# Reshaping a nanobody's interface with Set8

This nanobody covers a helical face, a short strand and neighboring loops on the SET domain of Set8, a histone-lysine N-methyltransferase from Drosophila pseudoobscura pseudoobscura.

Target sequence: EGLQVRNFMGKGRGVVAVRHFKRNEFVVEYVGDLISISDATDRERRYALDENAGCYMYYFKHKNQQYCIDATVDTGKLGRLINHSRAGNLMTKVVVIKQRPHLVLLAKDDIAPGEELTYDYG

Starting nanobody: QVQLQESGGGLVQPGGSLRLSCAASGFTIGNYIVSWVRQAPGEGREWVSSITFGGGSTYYDDSVKGRFTIARDNVKNTLYLLMDSLKSDDTAVYYCTTAYQRPIRPRSEFVWGQGTQVTVSS

Backbone model:
């Protein structure tokens, strides 16, 4: 839906907009397994031992509880491929859907087709 | 430069004690889940212990529980493994590791130290 994977020299894959996004428009969800910190610790130990595994774990707080979204398994979802920039054109927001927190990425301002999508990883 | 450096290994008799250190440079060790992993000659890597960020919950493999203590000194930016009641089966090279996210990459990569040898022999 308006997104495309592109290879970038020196940093690998990223995601570009292929349509216009308006300020505050939903762009993509960071999809993965919603897990506790104890589960995340267990998974990090396993990933450390797997020479072929990367680690796509995003930690956030919601209502004074810490969570992790683990997107290490590649399911074809694009949120996990979005690169970092301190001056990124996306911002993160936690939204509750069916009593579960989700991490969504919204346009900070208008985004033109051809722009790489980035956000500040923190 | 992001770097981990282990020290404190050596030769010790069964029942003895050692304290391993892992000095971090280039990043703040207290902001990460950090682990000890060991590898005996001719064997695969075996997870030993982890400590989480924040309040520092600790986790141990069953084979070392009650004998080993993981600790972190945020002032010295150093992780420790206090090993008591050492057995011949504890003979291994001990590494510290963490999943560190480089600024330009969309995923974390594990950073490893060079290791420190622990030999338990009568």
């Amino acid at each position: 839906e308006g997104l495309q994977v592109r290879n970038f020299m020196g940093k690998g894959r990223g995601v570009v907009a292929v349509r216009h996004f308006k300020r505050n428009e939903f762009v993509v969800e960071y999809v993965g397994d919603l897990i506790s910190i104890s589960d995340a610790t267990d998974r990090e130990r396993r990933y450390a031992l797997d020479e072929n595994a990367g680690c796509y774990m995003y930690y956030f707080k919601h209502k004074n509880q810490q969570y992790c979204i683990d997107a290490t398994v590649d399911t074809g979802k694009l949120g996990r491929l979005i690169n970092h920039s301190r001056a990124g054109n996306l911002m993160t927001k936690v939204v509750v859907i069916k009593q579960r927190p989700h991490l969504v990425l919204l346009a900070k301002d208008d985004i033109a087709p051809g722009e790489e999508l980035t956000y500040d990883y923190g | 430069q992001v770097q981990l450096q282990e020290s404190g290994g050596g030769l010790v008799q069964p029942g003895g004690s050692l304290r391993l250190s892992c000095a971090a440079s280039g990043f703040t060790i207290g902001n990460y889940i950090v682990s000890w992993v060991r590898q005996a000659p001719g064997e695969g890597r075996e997870w030993v212990s982890s400590i989480t960020f924040g309040g520092g919950s600790t986790y141990y493999d069953d084979s070392v529980k009650g004998r080993f203590t993981i600790a972190r000194d945020n002032v010295k930016n150093t992780l420790y493994l206090l090993m008591d009641s050492l057995k011949s089966d504890d003979t291994a090279v001990y590494y510290c590791t963490t999943a560190y996210q480089r600024p330009i990459r969309p995923r974390s990569e594990f950073v490893w130290g060079q290791g420190t040898q622990v030999t338990v022999s009568s």

Residues are numbered sequentially along each chain, not by an antibody scheme. All structures and binding changes here are computed, not measured.

At the start, the binder's framework and its CDR1 and CDR2 loops cover the helical face between target I37 and L49, while CDR3 reaches target C55, Y56 and Y121. Each variant is compared with its parent, the best design so far.

## Variant 1: I33R/R107Y

Is I33R/R107Y predicted to bind better or worse than the starting design?

Result: Worse, so the start remains the parent. Binder I33 in CDR1 rests against target T41, E44 and Y59, and R107 in CDR3 against target Y56. The variant cannot be placed reliably, leaving its contacts unknown. Arginine may fit poorly at 33 despite the nearby glutamate, but either replacement could be responsible.

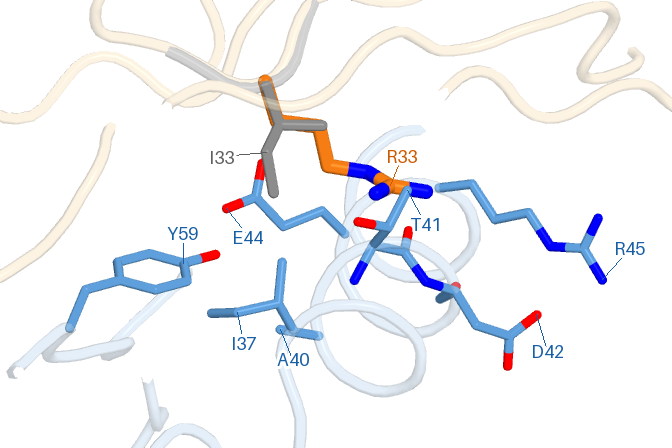
I33R laid onto the parent's pose, with the old side chain gray, the new one orange and target residues, including T41, E44 and Y59, blue. Dashes in these pictures mark polar contacts in a single prediction; the text goes by what most predictions agree on, which may be fewer bonds.

## Variant 2: F53W/P106Y

Is F53W/P106Y likely to strengthen binding?

Result: No, it is predicted to weaken it, and the parent stays. Binder F53 in CDR2 meets target Y59 and Q66, while P106 in CDR3 grazes target Y56, R80 to N83 and Y121. Both replacements add bulk, so crowding is plausible, although no dependable pose shows it.

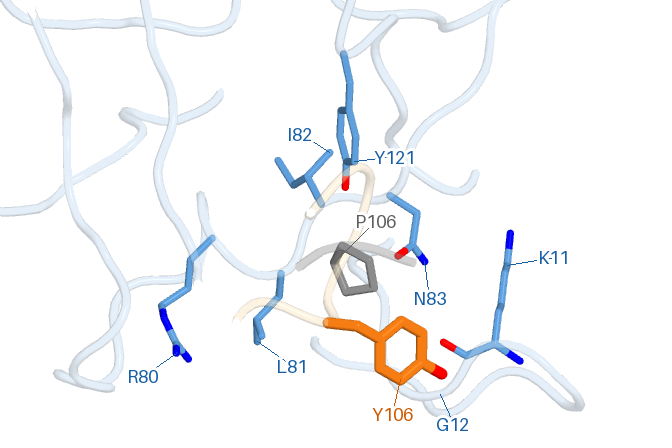
P106Y laid onto the parent's pose, near target R80, L81, N83 and Y121.

## Variant 3: F53T/P103Y

With F53T/P103Y, would the complex be more or less stable?

Result: Less stable in the model, so neither is kept. Threonine removes the ring that lies against target Y59 and Q66. Tyrosine replaces a CDR3 proline that only brushes target H84 but may shape the loop. The new arrangement is uncertain, and the two effects cannot be separated.

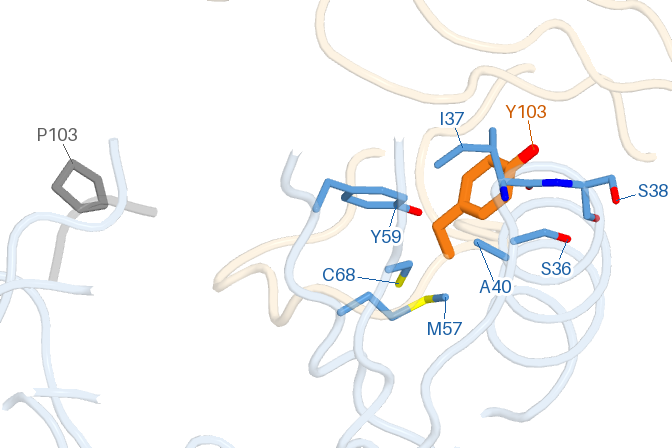
P103Y laid onto the parent's pose, with target I37, M57 and Y59.

## Variant 4: F53W

Does F53W alone strengthen or weaken the complex?

Result: It weakens the predicted complex, and binder F53 stays. Tryptophan is still aromatic, but its double ring may be too large for the space beside target Y59 and Q66. This is an inference, since the variant has no trustworthy pose.

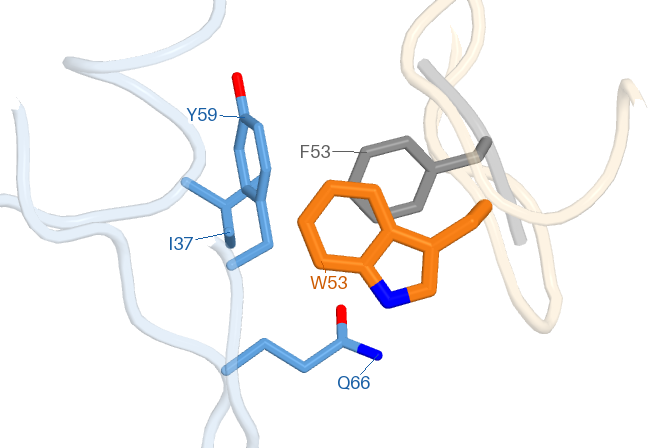
F53W beside target I37, Y59 and Q66.

## Variant 5: Q101R/R107S

Is it fair to say that Q101R/R107S outperforms the parent?

Result: Yes, in predicted binding, and it becomes the parent. Both CDR3 positions keep their partners: 101 lies against target Y121, and 107 against target Y56. The pair effectively moves a positive charge along the loop. Arginine's flat guanidinium group may suit the Y121 ring, but the unchanged contacts do not explain the gain.

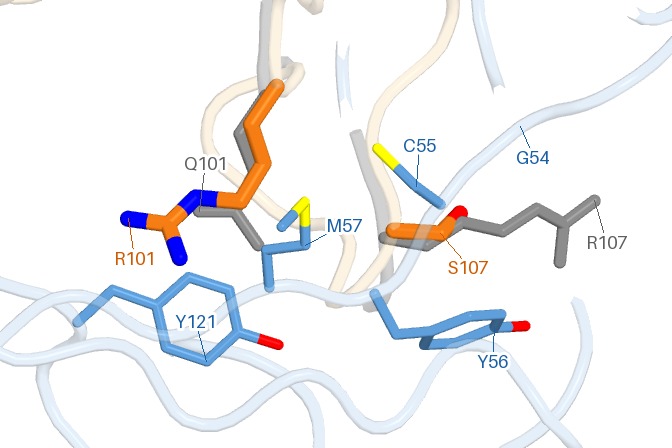
Q101R and R107S with target Y56, M57 and Y121.

## Variant 6: I33V

Should I33V bind better or worse than the parent?

Result: Far worse; predicted binding drops sharply, and isoleucine stays. Valine is similarly branched and hydrophobic, but one carbon shorter. No reliable pose emerges, which suggests that isoleucine's exact fit against target T41, E44 and Y59 matters.

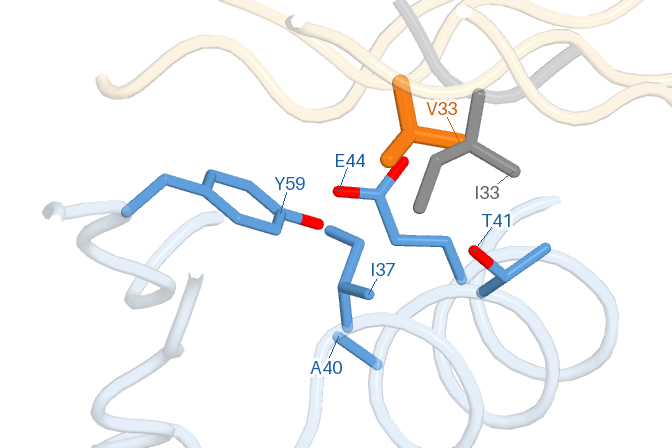
I33V facing target T41, E44 and Y59.

## Variant 7: R101K/S108T

Is R101K/S108T likely to tighten binding?

Result: No, it is expected to weaken it greatly, and the parent stands. Binder R101 touches target Y121, and the backbone of binder S108 hydrogen-bonds to that of target C55. Lysine keeps the charge but lacks the flat guanidinium, while threonine adds a branch beside the bonded backbone. Either could disturb CDR3, but the variant's contacts are unresolved.

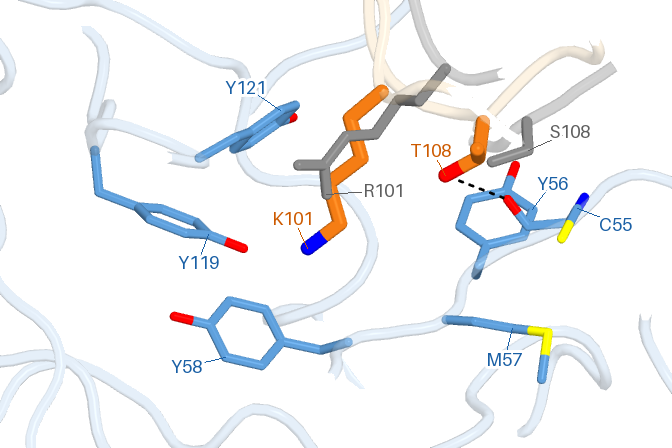
R101K and S108T near target C55, M57 and Y121.

## Variant 8: A99V/R101I

Would A99V/R101I make the complex more or less stable?

Result: Much less stable, by prediction, so both are dropped. Binder A99 in CDR3 just reaches target E44 and C55, and may have little room to grow. Isoleucine at 101 gives up arginine's charge and reach toward target Y121. Without a credible pose, both explanations remain tentative.

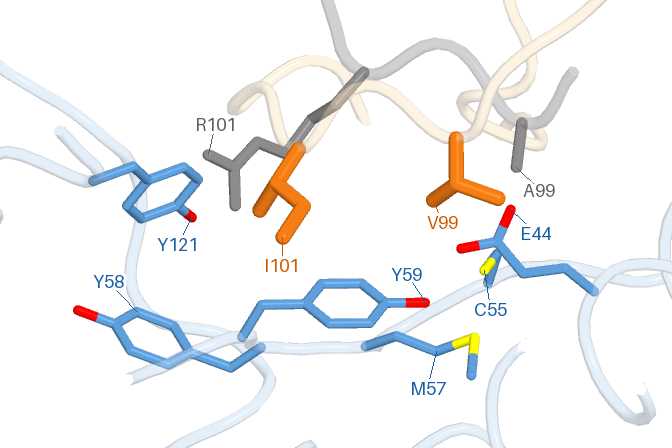
A99V and R101I with target E44, C55 and Y121.

## Variant 9: R105S/S108M

Does R105S/S108M strengthen or weaken the complex?

Result: It strengthens the modelled complex and is carried forward. In CDR3, position 105 loses its hydrogen bond to the target K11 backbone, and the serine only skims target Y121. Binder M108 keeps the backbone bond to target C55 and adds packing against C55 and M57.

Elsewhere, binder R45 gains a hydrogen bond to the target A48 backbone, and binder P103 settles against target H84. Flexible, nonpolar methionine plausibly suits its two sulfur-containing neighbors, but the gain belongs to the pair of replacements.

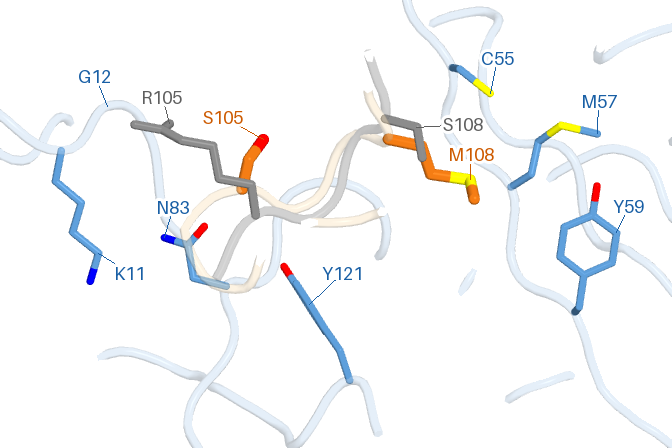
R105S and S108M with target K11, C55, M57 and Y121.

## Variant 10: S107K

Does S107K outperform the parent in binding the target?

Result: Yes, it is predicted to, and it becomes the parent. Lysine keeps the contact with target Y56 and adds G54, probably because its long chain can lie along the surface. Binder P106 also gains contact with target R80, while the hydrogen bond from binder R45 to target A48 disappears.

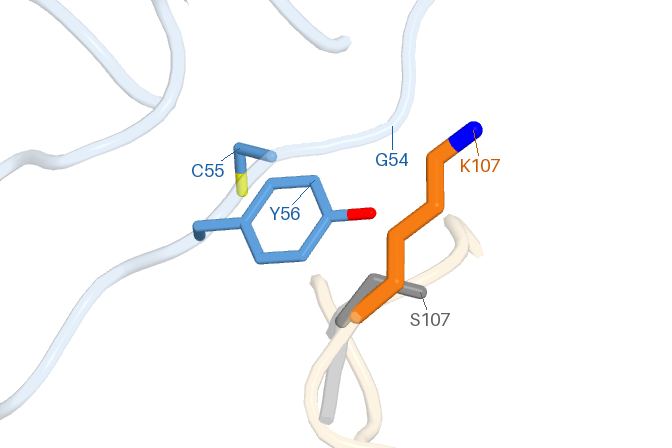
S107K alongside target G54, C55 and Y56.

## Variant 11: P106L/K107T

Is P106L/K107T expected to bind better or worse than the parent?

Result: Far worse, and the parent is retained. Binder P106 nestles against target Y56, R80 and L81, with K107 along target G54 and Y56. Leucine removes proline's backbone restraint, and threonine lacks lysine's length. Either may unsettle the loop, though the variant cannot be positioned with confidence.

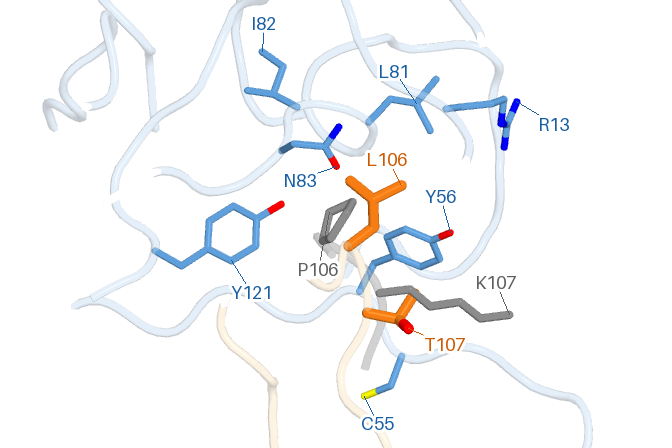
P106L and K107T near target Y56, L81 and Y121.

## Variant 12: P106Y/M108F

Is stronger binding likely with P106Y/M108F?

Result: No, computed binding is much weaker, and neither is kept. Large, rigid rings replace the compact proline beside target Y56, R80 and L81 and the pliable methionine beside target C55 and M57. They may not fit, but the pose is too uncertain to establish a clash.

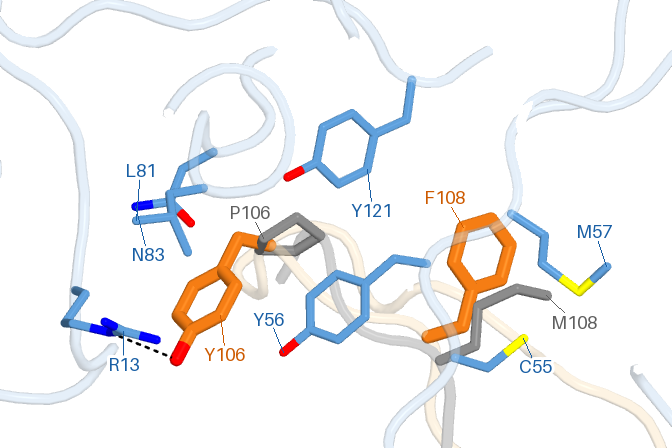
P106Y and M108F with target C55, Y56, M57 and L81.

## Variant 13: F53Q/F110Y

If F53Q/F110Y goes into the binder, is the complex more or less stable?

Result: Far less stable in the model, so both phenylalanines stay. Glutamine at 53 keeps target Q66 but loses I37 and Y59. In CDR3, Y110 retains target Y47, A48 and G54 and hydrogen-bonds to E44, but no longer packs against E44 or C55. Binder R45 gains contact with target L49. The lost nonpolar packing, at either position or both, seems to outweigh these additions.

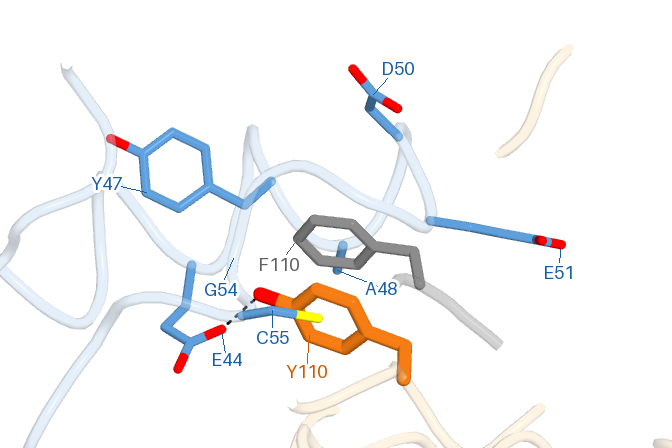
F110Y among target E44, Y47, A48, G54 and C55.

## Variant 14: E109D/F110I

Does E109D/F110I strengthen or weaken the complex?

Result: It greatly weakens the predicted complex and is set aside. Aspartate shortens binder E109, a CDR3 residue that hardly meets target G54. Isoleucine removes the ring lying among target E44, Y47, A48, G54 and C55. That looks the costlier change, but this pair yields no reliable pose and cannot settle the matter.

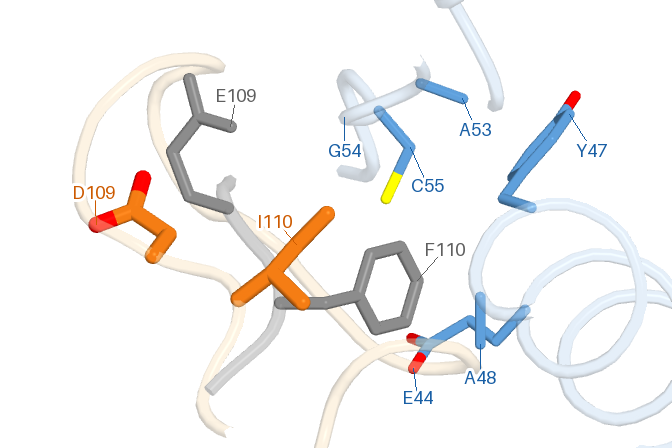
E109D and F110I laid onto the parent's pose, near target Y47, A48 and G54.

## Variant 15: F110I

Does F110I on its own outperform the parent?

Result: No, its predicted binding falls far short, and binder F110 stays. Isoleucine still touches target Y47 and A48 but loses E44, G54 and C55. This replacement alone is enough for a large drop, probably because a broad ring is needed to span the target's helix and strand.

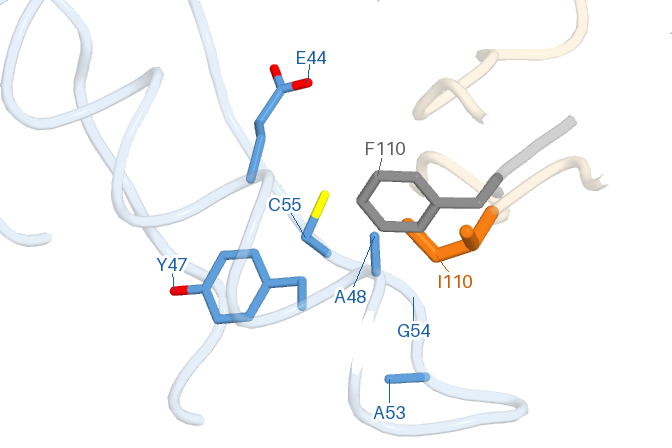
F110I with target E44, Y47, A48, G54 and C55.

## Variant 16: P106M

Would P106M bind better or worse than the parent?

Result: Worse; modelled binding drops, and proline stays. Methionine keeps target Y56 and R80, loses L81, and adds Y30, Y58 and Y121, with a backbone hydrogen bond to Y121. Binder I104 gains contact with target K11 and a backbone-to-backbone bond with target H84.

However, binder F53 loses target I37, and binder K107 loses target G54. The contacts alone do not explain the drop; proline's rigidity may be worth more than the added packing.

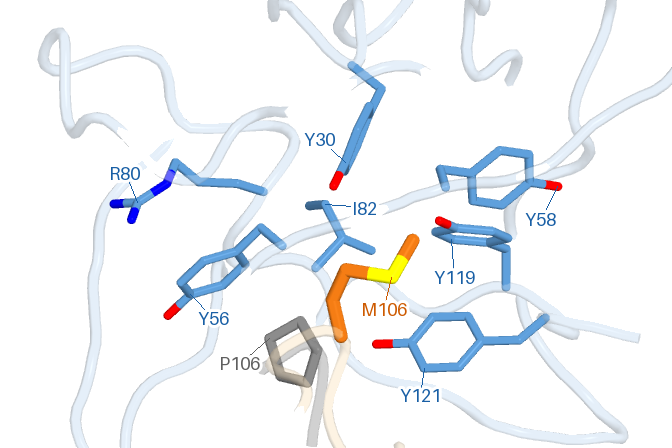
P106M among target Y30, Y56, Y58, R80 and Y121.

## What this target wants from a binder

The best design is variant 10, which differs from the start by Q101R/R105S/R107K/S108M. It is predicted to bind far better than the start, with a confidently modelled interface.

Final nanobody: QVQLQESGGGLVQPGGSLRLSCAASGFTIGNYIVSWVRQAPGEGREWVSSITFGGGSTYYDDSVKGRFTIARDNVKNTLYLLMDSLKSDDTAVYYCTTAYRRPISPKMEFVWGQGTQVTVSS

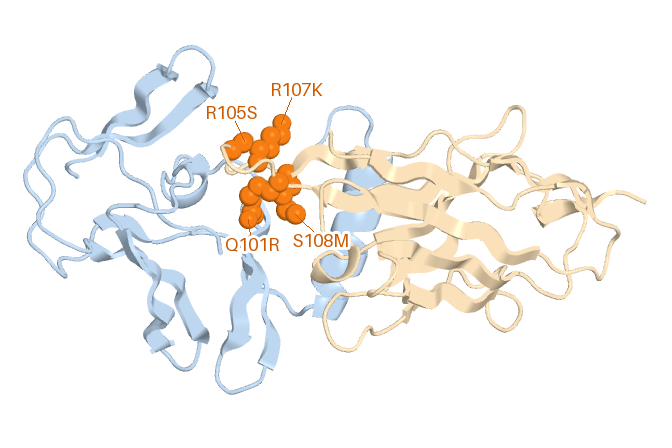
The whole final complex, with the target pale blue, the binder pale orange and side chains that differ from the start as orange spheres.

Around the target's helical face, the predictions favor closely fitted hydrophobic side chains: binder I33 against target T41, E44 and Y59; F53 against target I37, Y59 and Q66; and F110 bridging target Y47 and A48 to G54 and C55. Single replacements support each choice. Binder V37, W47, T52, Y59 and W112 complete this surface but are untested.

Along the target's strand, they favor compact proline at binder 106, followed by long, flexible side chains. K107 lies along target G54 and Y56, while M108 covers target C55 and M57 and pairs with the C55 backbone. Binder R101 meets target Y121 and, in the final model, hydrogen-bonds to the target M57 backbone. Support for R101, S105 and M108 comes only from paired replacements.

The predictions argue against shortening I33, enlarging F53, removing the ring at 110 or replacing P106. They favor preserving these fits even when an alternative looks chemically conservative or offers an extra hydrogen bond.